Q: The target is a WXG100 family type VII secretion target, with this sequence: MESELSDVRDELIELQQATDEAHAELTRLQEELGDAAQWTEEQHVTWRDAWEDAREPWWLLDTALEHYSDTIGLDRDELEAMVQKAAGHVPPPVED

The starting design is a 63-residue minibinder: RRRRRRRWSKRAREIVEEAEENVDSAESAREFLAEILSQQKFFSPYDLFFLFDVYLELLERLQ

Co-folded model of the target and the binder:
């Protein structure tokens, strides 16, 4: 029982890390590319590839969080916060 | 293929409905994406990825 929960926790942490890494890359790329209305086709394809890389781990993470929170009866937001903390999730920077 | 609607906020769904009525070209689709990115701080990750998915569906349909 406890080892099953540890396995679930480890799976969620891996998914969160993959999602965070892809999202960070997407965000960095968006800042580099500038205003999306002005992107060239090459810039748009670059962004689309980065988003597609981020979509899969995010969808897997979202589905797993919902599934396990529902199965265990844990608050989804509480589970997500625990996983984010364990995965080293970086909070949004302070506004300028 | 049943999706739970609660994952998407009311705001995000309203934006999608407006986009489906008003986005009629690749140029307007790009402006839609640019607006989403300018408001990125106000959306949860669920909303953002949903909106990006809508953008690409609109763009594909218009091409």

Where do they meet?

A: All structures and binding effects here are computed, not measured. The site is mostly helical and rich in tryptophan. From binder helix 2, Leu33, Ala34 and Leu37 cover the area around target Ala36, Ala37 and Trp39, while binder Arg30 rests on target His44. From binder helix 3, Tyr46, Phe49, Phe52 and Leu56 lie along target Trp47, Trp51 and Trp58. Binder Asp53 and Arg7 form salt bridges with target Arg55 and Asp62, respectively.

Q: Call the best design so far the parent. Is the F52M/L56Y/E60D variant a better binder than this starting parent?

A: Yes, it's predicted to be better, and becomes the parent. Binder Asp60 forms a salt bridge with target Arg48, where glutamate had no steady contact. Met52 keeps the contacts with target Trp47 and Trp51, while Tyr56 keeps target Arg48 and Trp51 but leaves Trp47. The pose also shifts, so no single substitution can take the credit.

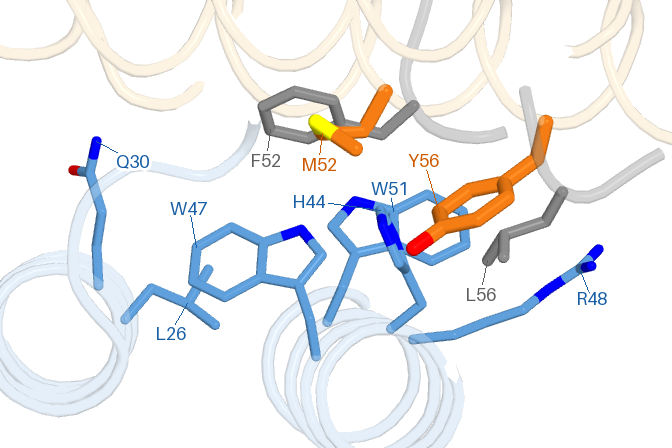
L56Y and F52M near target Trp47, Arg48 and Trp51, with old side chains gray, new ones orange and target residues blue. These views use one predicted model apiece and draw its polar contacts as dashes; the discussion ignores those that don't recur across predictions.

Q: How does F42M/D53K/Y56F alter the interaction?

A: The predicted interaction is diminished. Binder Lys53 loses aspartate's salt bridge to target Arg55, plausibly because both are now positive, and Asp60 loses its bridge to target Arg48. Met42 only grazes the target's tail, where phenylalanine lay against Pro93 and Glu95. Binder Phe56 keeps tyrosine's partners.

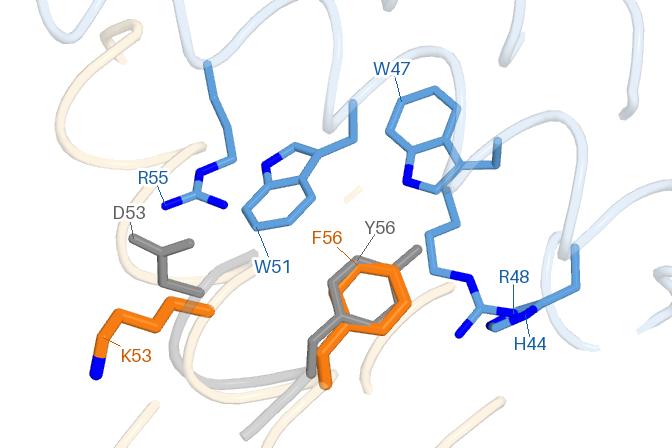
Y56F and D53K beside target Arg48, Trp51 and Arg55.

Q: What's the verdict on R30N/A34Y?

A: Unfavourable, with weaker predicted binding. The parent's Arg30 pairs with target Glu41 and leans on His44; the shorter, neutral asparagine does neither. Binder Tyr34 meets target Asp35 instead of Ala36 and Ala37, perhaps being too bulky for alanine's place.

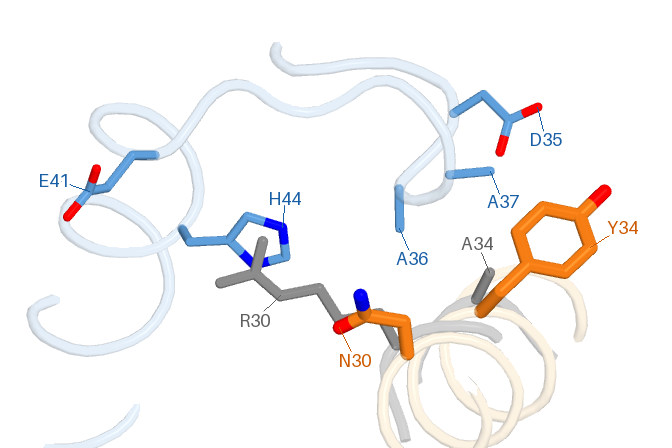
A34Y and R30N with target Asp35, Ala36, Ala37, Glu41 and His44.

Q: Does R4D/M52Q bind better than the parent?

A: No, it's predicted to be poorer. Binder position 4 has no steady contact either way. Gln52 hydrogen-bonds to target Trp47 and still touches Trp51, but a polar amide probably suits these rings less than methionine does. Binder Pro45 also loses contact with target Thr19 and His23.

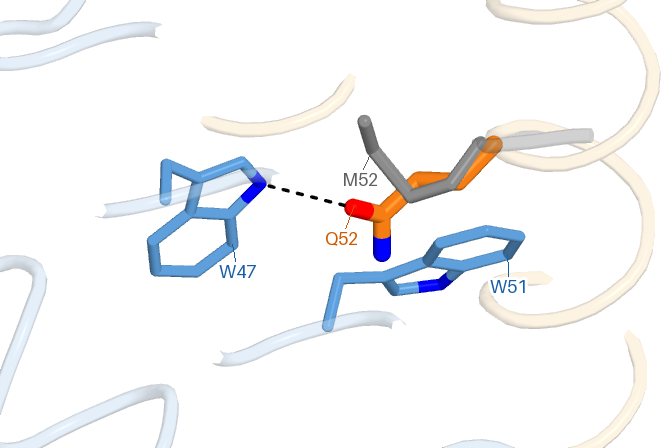
M52Q beside target Trp47 and Trp51.

Q: What does R30N/F42Y/S44L do to the interaction?

A: It diminishes it, by prediction. Binder Tyr42 retains target Pro93 and Glu95, and Leu44 sits more fully against target Pro92 than serine did. The likelier cost is in salt bridges: Asn30 loses the one to target Glu41, and Asp60 the one to target Arg48.

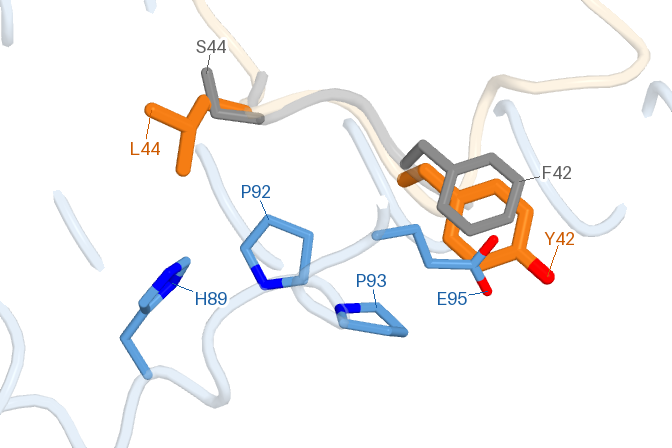
F42Y and S44L near target Pro92, Pro93 and Glu95.

Q: What's the verdict on R4D/K41P/Y46R?

A: Neutral: predicted binding is about the same, and the parent stays. Like the tyrosine it replaces, binder Arg46 touches target Trp58. It trades a hydrogen bond to target Glu80 for a salt bridge but approaches the target's positive Arg76, effects that may cancel. Binder positions 4 and 41 make little or no contact before or after.

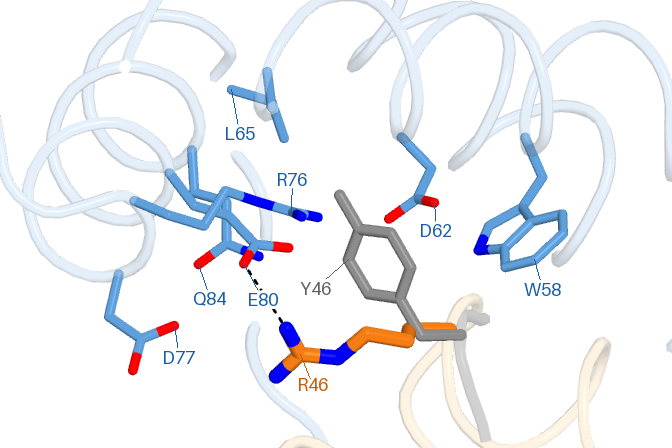
Y46R among target Trp58, Asp62, Arg76 and Glu80.

Q: Is R30L/L37S a better binder than the parent?

A: No, it's expected to be poorer. Binder Leu30 still touches target His44 but cannot pair with Glu41. Ser37 keeps target Trp39 and Trp47 but loses target Gln30, and offers less nonpolar surface than leucine. Binder Asp60's bridge to target Arg48 also goes.

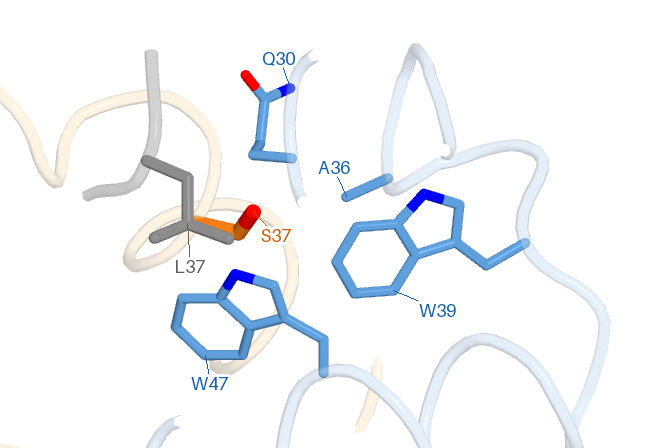
L37S with target Gln30, Trp39 and Trp47.

Q: State how L33M/D53Q/Y56K alters the interaction.

A: The predicted interaction is greatly diminished. The binder cannot be placed reliably, so the new contacts are unknown. In the parent, Leu33 touches target Ala36 and Trp39, Asp53 pairs with target Arg55, and Tyr56 lies against target Arg48 and Trp51. Removing the acid and the ring together may undermine helix 3's hold.

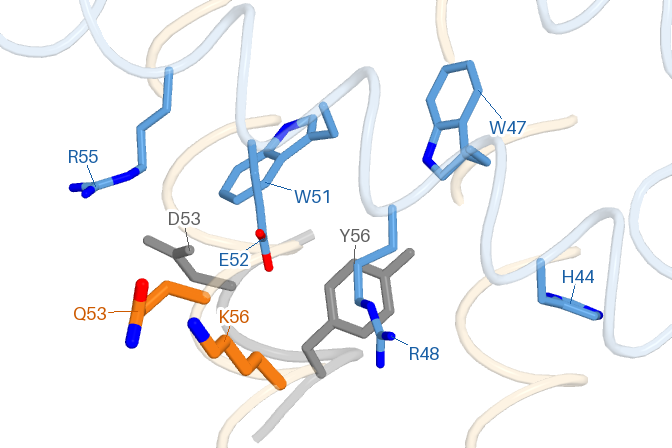
Y56K and D53Q with target Arg48, Trp51 and Arg55.

Q: What's the verdict on F42Y/F50M?

A: Favourable: predicted binding improves, and this becomes the parent. Binder Tyr42 adds target Val94 to its contacts with Pro93 and Glu95, while Met50 touches target Trp58 as phenylalanine did. Binder Arg7 also gains contact with target Arg76. These modest changes don't reveal which substitution matters.

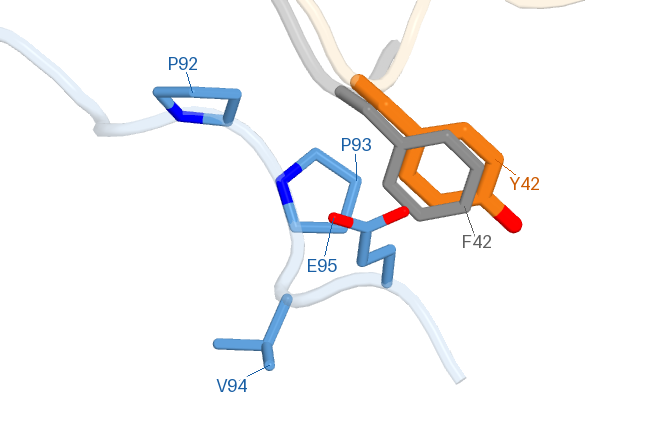
F42Y beside target Pro93, Val94 and Glu95.

Q: Does F43L/Y46K/M52Q bind better than this parent?

A: No, it's modelled as poorer. Binder Lys46 keeps target Trp58 but loses Asp62 and nears the like-charged Arg76. Gln52 again puts an amide against target Trp47 and Trp51, and binder Arg7 trades bridges with target Asp77 and Glu80 for one with Glu66. Any of these could contribute; binder position 43 hardly reaches the target either way.

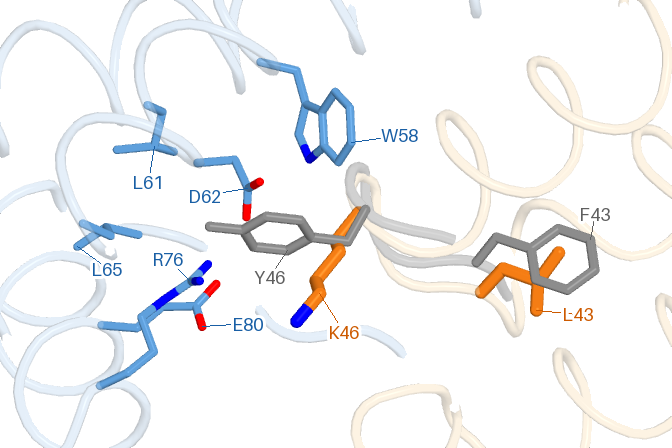
Y46K and F43L with target Trp58, Asp62 and Arg76.

Q: How does E35L/F43L/P45Q change the interaction?

A: The predicted interaction is enhanced, and these substitutions carry forward. Binder Pro45 rested against target Thr19, His23 and His89. Glutamine keeps the histidine contacts and hydrogen-bonds to target Gln16, Asp20 and His23, which proline's side chain cannot do. That is the likeliest explanation, though it isn't isolated: binder Leu35 has no steady contact, and Leu43 merely brushes target Pro92.

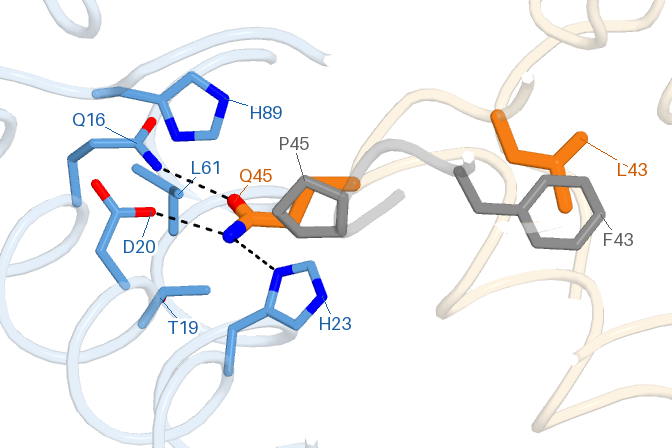
P45Q and F43L with target Gln16, Asp20, His23 and His89.

Q: What's the verdict on R7T/R30S/A34M?

A: Unfavourable, with weaker computed binding. Binder Thr7 and Ser30 have no steady contacts, whereas the arginines paired with target Asp77 and Glu41. Met34 reaches target Ala36 as well as Ala37, apparently too little to compensate.

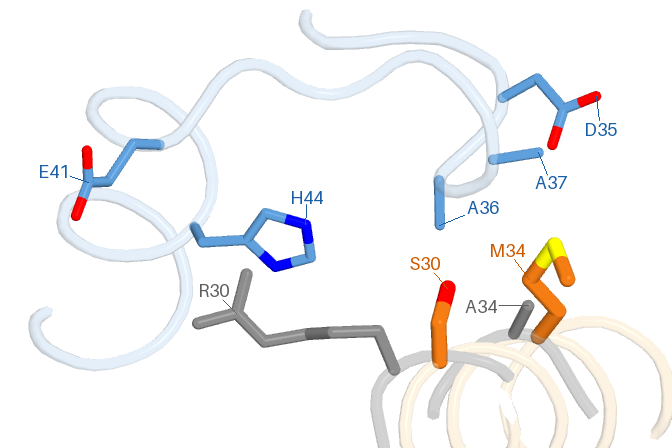
A34M and R30S near target Ala36, Ala37, Glu41 and His44.

Q: Is R3F/K41M/Y42F a better binder than the parent?

A: No, they're predicted to be on par, so the parent stays. Binder positions 3 and 41 lose salt bridges to target Asp62 and Asp96. Possibly offsetting this, binder Arg4 takes over the Asp62 pairing, and Phe42 touches target Glu95, while this parent's Tyr42 has no steady contact.

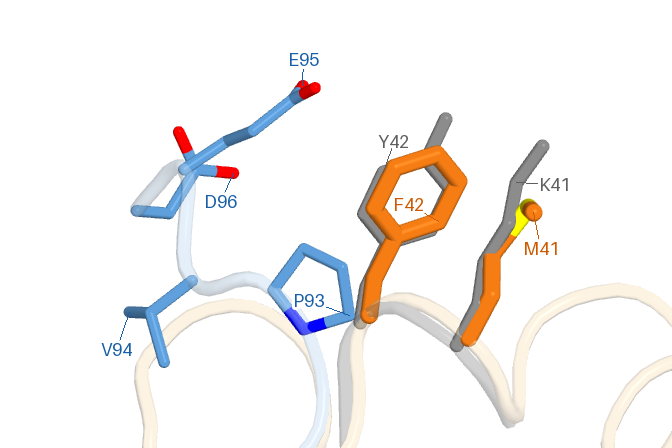
K41M and Y42F near target Pro93, Glu95 and Asp96.

Q: State how R3H/Y56F/R61E alters the interaction.

A: It leaves the predicted interaction essentially unaltered, and isn't kept. Binder Phe56 holds target Arg48 and Trp51 and adds Trp47, suggesting that the ring matters more than tyrosine's hydroxyl. His3 loses arginine's contacts with target Trp59 and Asp62, and binder position 61 has no steady partner either way.

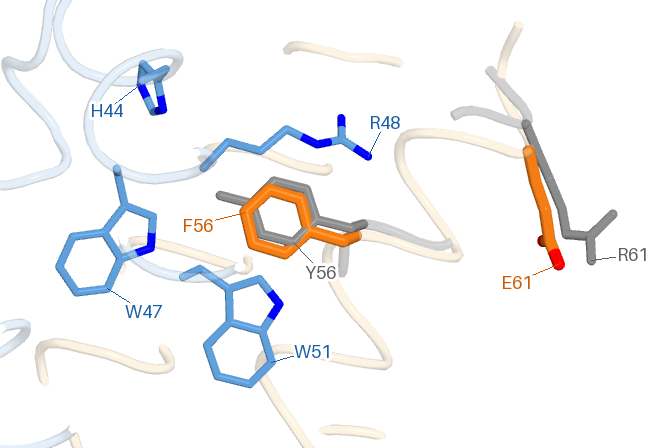
Y56F and R61E with target Trp47, Arg48 and Trp51.

Q: What's the verdict on A26V/D53E/L62N?

A: Favourable: modelled binding improves, making this the parent. Binder Glu53 keeps the salt bridge to target Arg55 and, being a methylene longer than aspartate, also lies against Trp51. That may explain the gain, although binder Val26 and Asn62, which lack steady target contacts, could act indirectly.

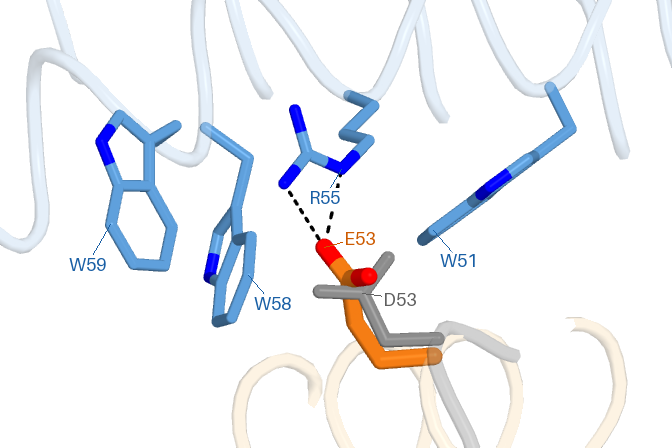
D53E beside target Trp51 and Arg55.

Q: Does R30Q/L33A/A34S bind better than the parent?

A: No, it's predicted to be far poorer. Binder Gln30 keeps target His44 but loses the Glu41 salt bridge, and Ala33 no longer reaches target Trp39. Ser34 still touches target Ala37. Losing a charge pair and a hydrophobic contact together probably loosens helix 2's grip.

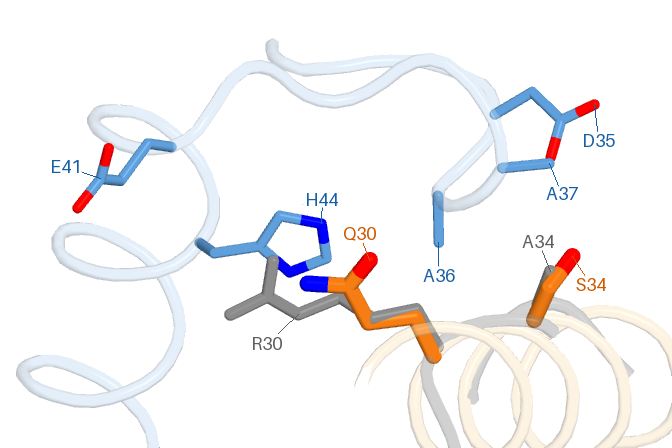
A34S and R30Q near target Ala37, Glu41 and His44.

Q: Which design is best overall?

A: The one combining F52M/L56Y/E60D, F42Y/F50M, E35L/F43L/P45Q and A26V/D53E/L62N. It is predicted to bind far better than the start, with a confidently modelled interface. Its sequence is: RRRRRRRWSKRAREIVEEAEENVDSVESAREFLALILSQQKYLSQYDLFMLMEVYYELLDRNQ

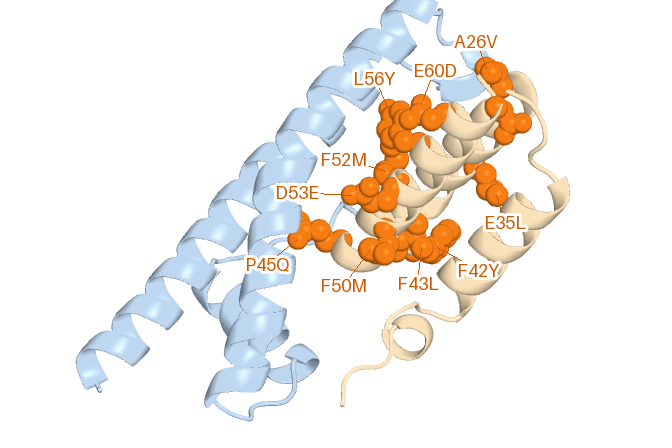
The final complex, with the target pale blue, the binder pale orange and side chains that differ from the start as orange spheres.

Q: What does this target want from a binder?

A: The predictions favour nonpolar cover for its tryptophans: binder Leu33 and Leu37 on target Trp39, Met52 on target Trp47 and Trp51, an aromatic ring at 56 on target Trp51, and Tyr46, Phe49 and Met50 on target Trp58.

Around that core, they favour matched polar partners: binder Arg30 for target Glu41, an acid at 53, apparently best as glutamate, for target Arg55, Asp60 for target Arg48, and Gln45 for target Gln16, Asp20 and His23. Binder positions 3, 4 and 41 seem tolerant.

Because the substitutions come in groups, each preference is an inference. Still, the predictions argue against replacing binder Arg30, removing the negative charge at 53, putting glutamine at 52, or shrinking the leucines at 33 and 37.